Mutating a nanobody against a TonB C-terminal domain-containing protein

The target was a TonB C-terminal domain-containing protein.

Target sequence: MPVKYLGWLVEIIYLDQSGKITKRRIQVKSIRSGLINADDLLSGQPRTFKESGLLAWLPIKTVGEGA

Starting nanobody, numbered sequentially along the chain: QVQLVESGGGLVQAGGSLTLSCVASGRTSSIDFNGWFRQAPGKEREFVAAIVPSWGSTNYADSVKGRFTISRDDAKNTVYLQMNSLKPEETAVYYCAAGLDLTGSVYWEGIIYWGQGTQVTVSS

Co-folded model of the target and the binder:
Amino acid sequence: MPVKYLGWLVEIIYLDQSGKITKRRIQVKSIRSGLINADDLLSGQPRTFKESGLLAWLPIKTVGEGA
Amino acid sequence: QVQLVESGGGLVQAGGSLTLSCVASGRTSSIDFNGWFRQAPGKEREFVAAIVPSWGSTNYADSVKGRFTISRDDAKNTVYLQMNSLKPEETAVYYCAAGLDLTGSVYWEGIIYWGQGTQVTVSS
């Protein structure tokens, strides 16, 4: 995933280590060293994604507006 | 249900080209994700390419960028993988996959269907 999507809301298709493929919406917090740290919007919890498991992405919008 | 059948594998010399096909049948209108994966002997299955038509996007593993092209013919329910400039280390069984989006929601665990695989052998 390009680093320009740092801070974006992004929809992703992701292959996890168990072999499951999921579609989820995330808020990207950091992209470094082959890892993406993000908030998983479904659970509201932070989660780390491996770039090697990232099959596709769709940037939705920048997120930086107050609550 | 969706059934996937790969074809187009075979033996090719290094530097050569092959086109793989994956024909889908069944409930194909719900397919939102198509992908190609490969597995070499003694290795884990690895991602090769993906196409998400509703997003207008394709994605490739770094090792194949610029040499492989994924495409889709909706009228034939067929996904293609054009492989150019093949290398011996790309010898593997190639699998197509399809992910179904039954809800159109922002989150789902996809229903994923896999083909039986087609062998690609690249000789040096």

None of these binders was made or assayed, so all structures and outcomes are predictions.

The first design combined the binder mutations Trp55→Gly and Tyr107→Asn. Trp55, in CDR2, had covered target Glu11, Ile12, Ile13, Lys23, Ala56, Trp57 and Leu58, while Tyr107, in CDR3, lay against target Arg24 and Leu42. The pair scored far below the starting nanobody, which remained the incumbent. No reliable binding pose emerged, plausibly because glycine could not replace the broad tryptophan ring.

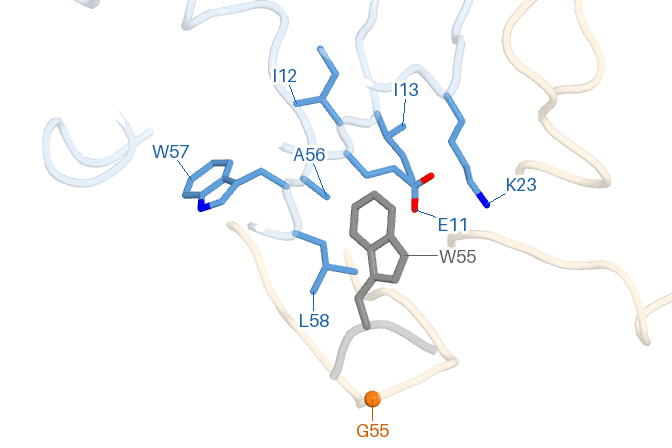
Trp55→Gly on the earlier pose near target Ile13 and Trp57, with the old side chain gray, the new residue orange and target residues blue. Only one of the repeated predictions is pictured each time, with dashes for its possible hydrogen bonds; the discussion ignores those that don't recur across predictions.

In CDR1, Asp32→Tyr and Phe33→Gln replaced a salt bridge to target Lys23 and a ring resting on target Ile13 and Leu55. This was predicted to be harmful. The pose was uncertain, and losing either the charge pair or the hydrophobic contact could have been responsible.

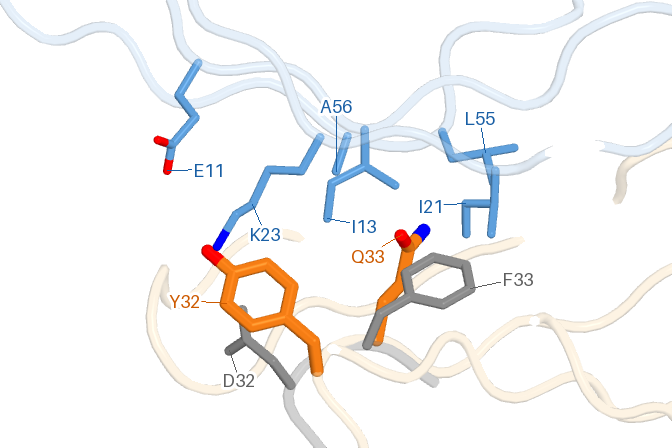
Asp32→Tyr and Phe33→Gln near target Ile13, Lys23 and Leu55.

Next came Ser105→Asp and Tyr107→Phe in CDR3. The serine had grazed target Glu11 and Lys23, and the tyrosine had met Arg24 and Leu42. The design scored level with the incumbent and was not kept. Asp105 made a backbone hydrogen bond to target Lys23, and Phe107 kept both contacts and added Arg25, suggesting that the tyrosine hydroxyl was dispensable.

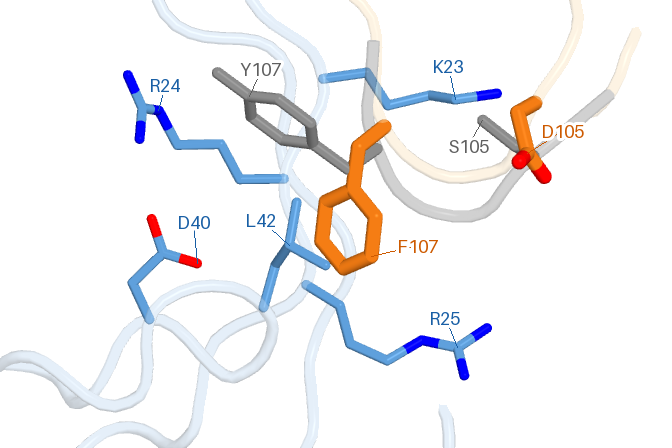
Ser105→Asp and Tyr107→Phe near target Lys23, Arg24, Arg25 and Leu42.

Gly110→Arg and Ile112→Val changed two CDR3 residues that held target Ile21, by a backbone hydrogen bond and by packing, respectively. They were predicted to be harmless but were not adopted. Both contacts survived, although binder Val106 left target Arg25. Arg110 lay against target Lys23, where added packing may have offset repulsion between like charges.

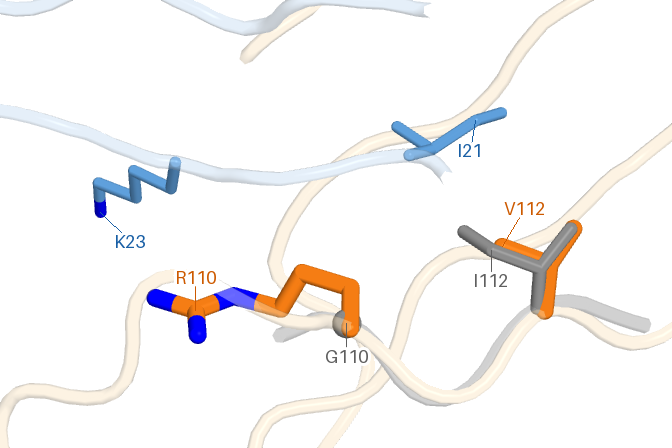
Gly110→Arg and Ile112→Val beside target Ile21 and Lys23.

Trp55→Leu and Ser105→Trp altered the ring spanning target Ile13 and Trp57 and the serine skimming Glu11 and Lys23. The result fell far below the incumbent. It had no dependable pose, perhaps because leucine was too small for the patch, though the new tryptophan could also have interfered.

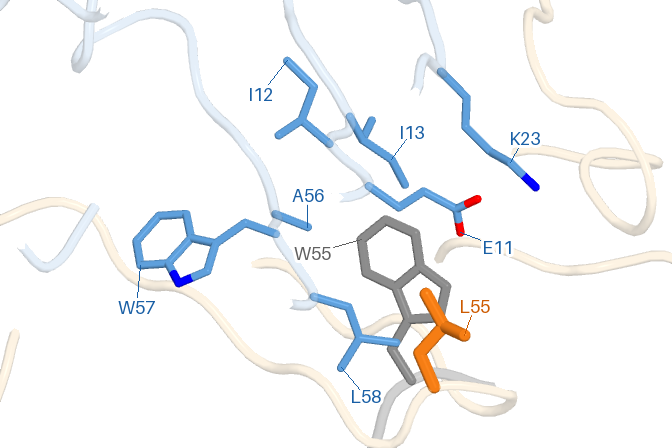
Trp55→Leu near target Ile13, Trp57 and Leu58.

Ala50→Val, at a CDR2 position just reaching target Leu55, accompanied Tyr107→Phe beside target Arg24 and Leu42. The prediction hardly moved, so the incumbent stayed. Phe107 kept its partners and Val50 only brushed target Leu55 and Ala56. Binder Phe33 and Phe37 lost their packing on target Leu55, as did Asn59 on target Trp57, apparently at little cost.

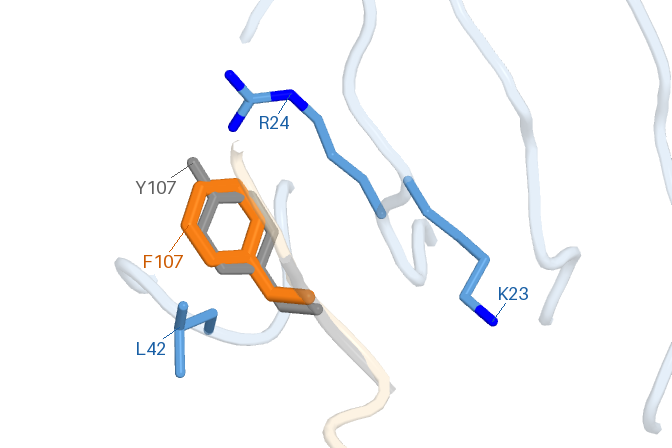
Tyr107→Phe beside target Lys23, Arg24 and Leu42.

Trp55→Tyr changed the ring over the target's Ile13 and Trp57 patch, while Glu109→Asp shortened a CDR3 residue that touched target Thr22 and formed a salt bridge with Lys20. Predicted to be harmless, the pair did not displace the incumbent. Tyr55 retained most of the patch and hydrogen-bonded to target Glu11, possibly compensating for its smaller size. Asp109 lost Thr22 but preserved the salt bridge.

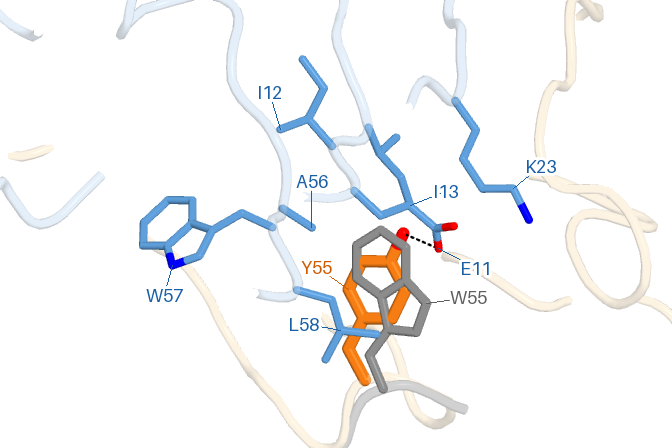
Trp55→Tyr near target Glu11, Ile13 and Trp57.

Val52→Ala trimmed a CDR2 contact with target Ile13, and Ser105→His enlarged the serine near target Glu11 and Lys23. This design scored below the incumbent. His105 gained a backbone hydrogen bond to target Lys23, but Ala52 made no lasting contact and binder Asn59 lost its hydrogen bond to the target's Leu55 backbone. The losses probably outweighed the gain.

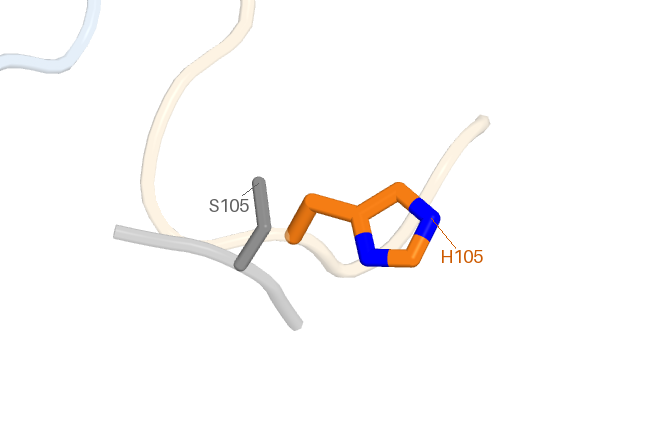
The binder mutation Ser105→His, with no target residue close enough to draw.

Trp55→Gly returned alongside Tyr107→Phe, changing the rings on the target's Ile13 and Trp57 patch and on its Arg24 and Leu42. The combination was predicted to be very harmful, and no trustworthy pose was found. Since Phe107 had been tolerated twice, suspicion fell on the missing tryptophan.

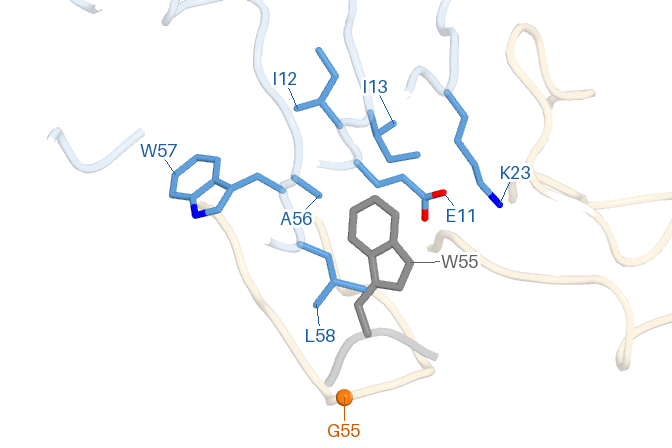
Trp55→Gly near target Ile13, Ala56 and Trp57.

Trp55→Phe, on that same patch, was paired with Asn59→Asp in CDR2. The asparagine had bonded to the target's Leu55 backbone and touched its Trp57. The design scored below the incumbent, with its pose unresolved. Phenylalanine lacks tyrosine's hydroxyl and aspartate lacks asparagine's amide, so either missing hydrogen-bond donor might have mattered.

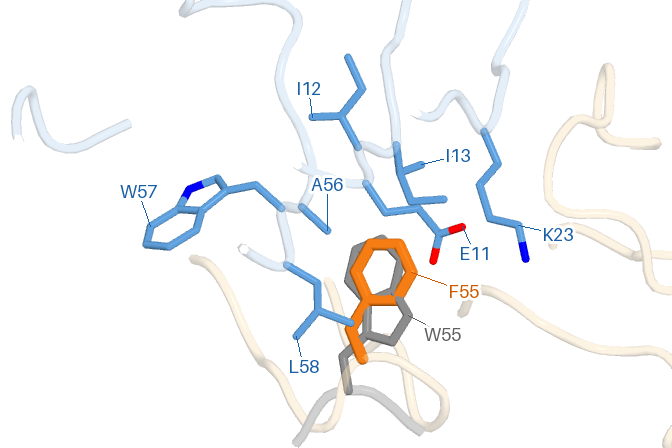
Trp55→Phe near target Glu11, Ile13 and Trp57.

Ser57→Arg lengthened a CDR2 residue that scarcely reached target Trp57, and Tyr107→Ala removed the ring from target Arg24 and Leu42. This design scored far above the incumbent and replaced it. Arg57 rested on target Leu58, Ala107 merely grazed target Lys23, and binder Val106 lost target Arg25. Arginine's long side chain may have extended the CDR2 contact surface, but neither mutation was tried alone.

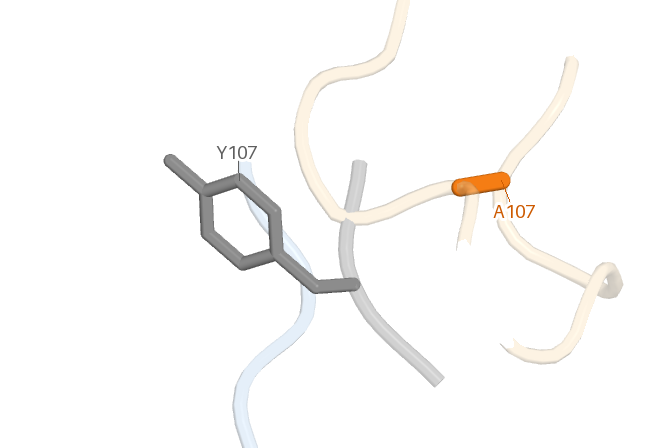
Tyr107→Ala, with the old binder laid onto the new pose and no target residue close enough to draw.

On this background, Ala50→Tyr and Gly110→Leu enlarged the alanine near target Leu55 and the glycine bonded to target Ile21. They were predicted to be very harmful. The binder could not be placed reliably. Crowding was possible, although position 110 had earlier accepted arginine.

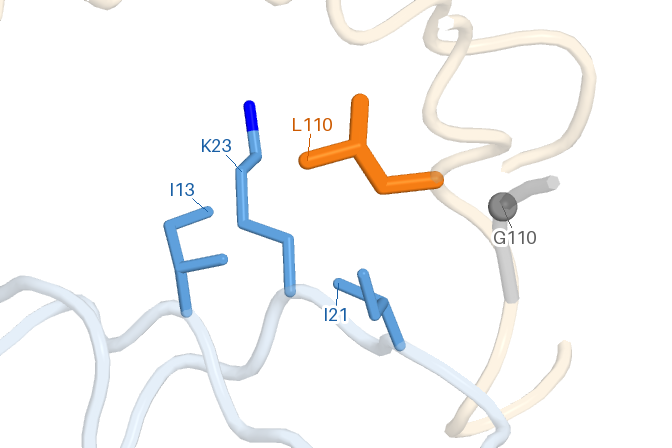
Gly110→Leu near target Ile13, Ile21 and Lys23.

Val52→Ser and Gly110→Val altered the residues packing on target Ile13 and bonding to target Ile21. The design landed far below the incumbent, again without a convincing pose. Polar serine may have suited Ile13 poorly, or valine's branching close to the backbone may have strained CDR3.

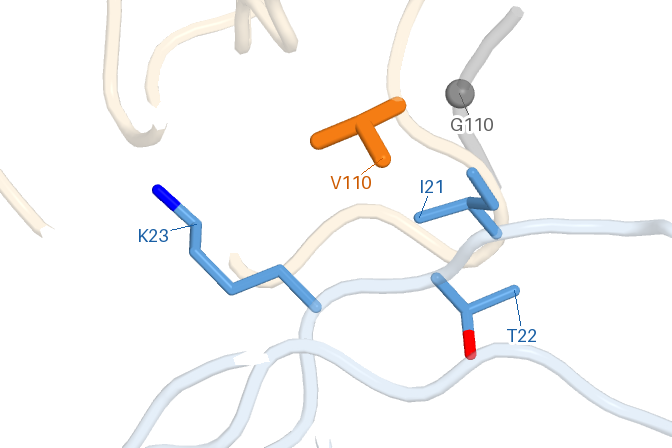
Gly110→Val near target Ile21, Thr22 and Lys23.

In CDR3, Gly104→Ala and Val106→Pro changed a glycine brushing target Lys23 and a valine now lacking a steady partner. The pair was predicted to be helpful and was carried forward. Ala104 made no stable contact and Pro106 only skimmed target Leu42, so contacts did not explain the gain. Both mutations restrict backbone motion and might have steadied the loop.

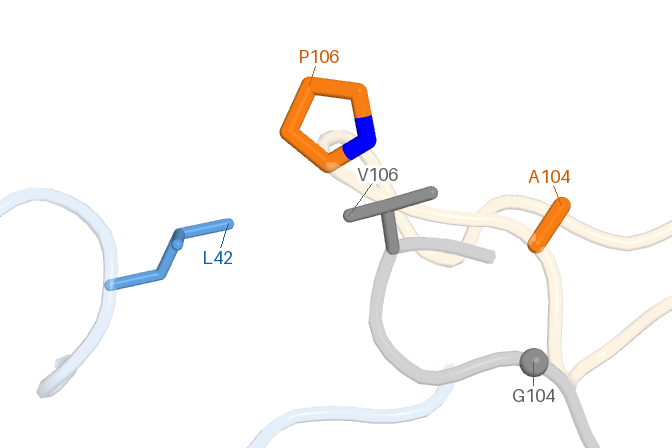
Gly104→Ala and Val106→Pro with target Leu42.

Phe33→Met and Ala50→Gly followed. The phenylalanine now touched target Ile13, Ile21 and Leu55, while the alanine just reached Leu55. This design scored far below the incumbent. Met33 lost Ile21, Gly50 had no steady contact, and binder Trp55 left target Lys23. Binder Ile112 and Asn59 gained packing on target Leu15 and Ala56, respectively, but Asn59 lost its hydrogen bond, which may have mattered more.

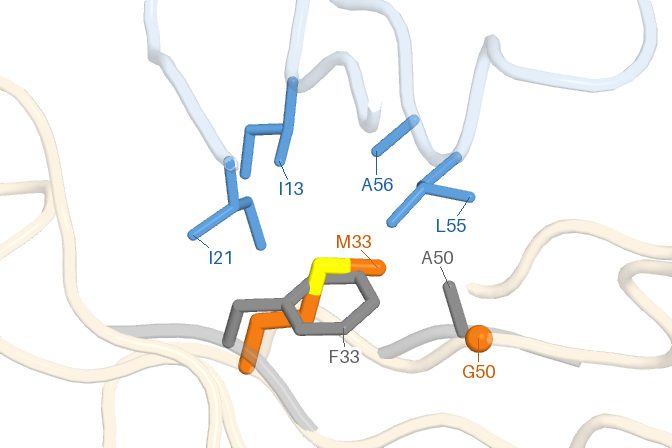
Phe33→Met and Ala50→Gly near target Ile13, Ile21 and Leu55.

Gly99→Trp and Gly110→Tyr put rings on two CDR3 glycines, one grazing target Ile21 and the other bonded to its backbone. The predicted effect was very harmful. Trp99 packed against target Ile21 and Tyr110 against Thr22 and Lys23, but the backbone bond vanished and binder Leu102 lost target Ile13, Ile21 and Thr22. The rings probably displaced the loop.

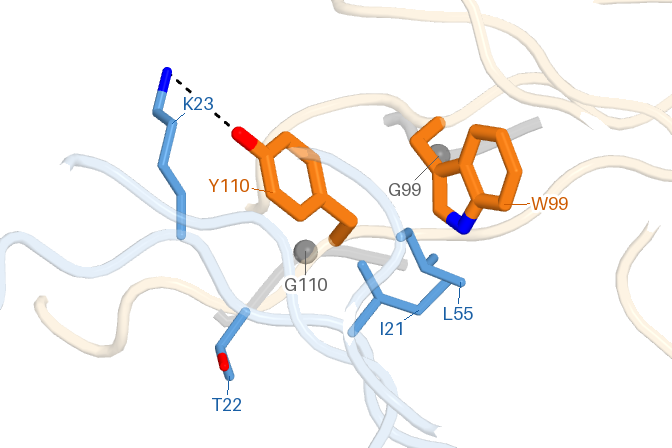
Gly99→Trp and Gly110→Tyr near target Ile21, Thr22 and Lys23.

Phe33→Trp enlarged the ring on target Ile13, Ile21 and Leu55, and Ala107→Trp replaced a light touch on target Leu42. Together they scored far below the incumbent. Trp33 kept all three partners and Trp107 settled on Leu42, yet binder Phe37, Trp55 and Leu102 lost target Leu15, Lys23 and Thr22, respectively. The added bulk may have disturbed the wider fit.

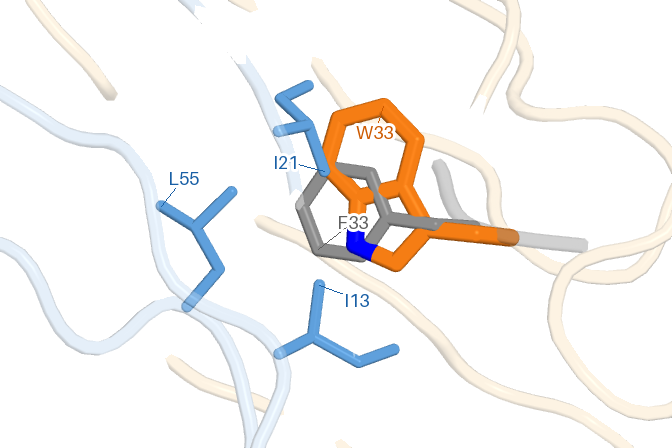
Phe33→Trp among target Ile13, Ile21 and Leu55.

Phe33→Leu changed the residue on those same three hydrophobic partners, and Trp108→Tyr changed a CDR3 residue bonded to the target's Lys23 backbone. The design was predicted to be helpful and became the incumbent. Leu33 kept target Ile13 and Leu55, and Tyr108 preserved the backbone bond. Binder Ile112 gained target Leu15 while Trp55 lost target Lys23. Similar shifts had accompanied Met33, so contacts alone did not explain the improvement.

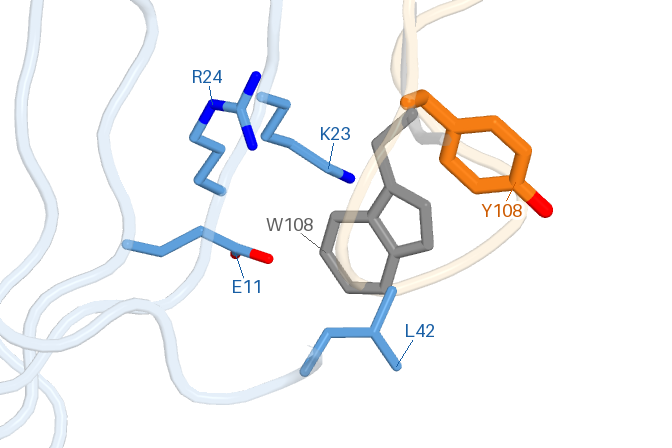
Trp108→Tyr near target Glu11, Lys23, Arg24 and Leu42.

The best design carried Phe33→Leu, Ser57→Arg, Gly104→Ala, Val106→Pro, Tyr107→Ala and Trp108→Tyr. It scored far above the start, with a confidently modelled interface.

Final sequence: QVQLVESGGGLVQAGGSLTLSCVASGRTSSIDLNGWFRQAPGKEREFVAAIVPSWGRTNYADSVKGRFTISRDDAKNTVYLQMNSLKPEETAVYYCAAGLDLTASPAYEGIIYWGQGTQVTVSS

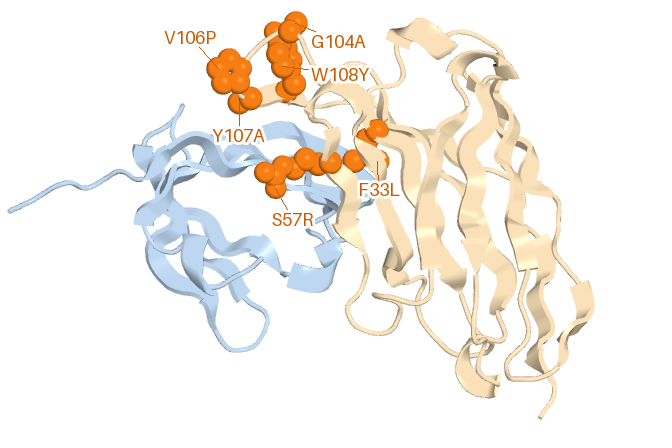
The final complex, with the target pale blue, the binder pale orange and the mutated side chains as orange spheres.

The predictions favored hydrophobic cover for target Ile13, Leu15, Ile21 and Leu55, supplied by binder Leu33, Phe37, Phe47, Val52, Leu102, Ile112 and Trp114. In CDR2, they favored tryptophan or tyrosine at 55, arginine at 57 against target Leu58, and Asn59 bonded to the target's Leu55 backbone. In CDR3, Pro106, Tyr108 and Gly110 paired with the backbone of target Arg25, Lys23 and Ile21, while an acidic residue at 109 met target Lys20. Binder position 107 needed no ring.

The predictions disfavored designs with glycine, leucine or phenylalanine at binder position 55, a smaller residue at 52, or glutamine, methionine or tryptophan at 33. Leucine, valine and tyrosine at 110 also appeared only in losing designs, though arginine was tolerated. Because every mutation came with a partner, these preferences for individual positions remain inferences.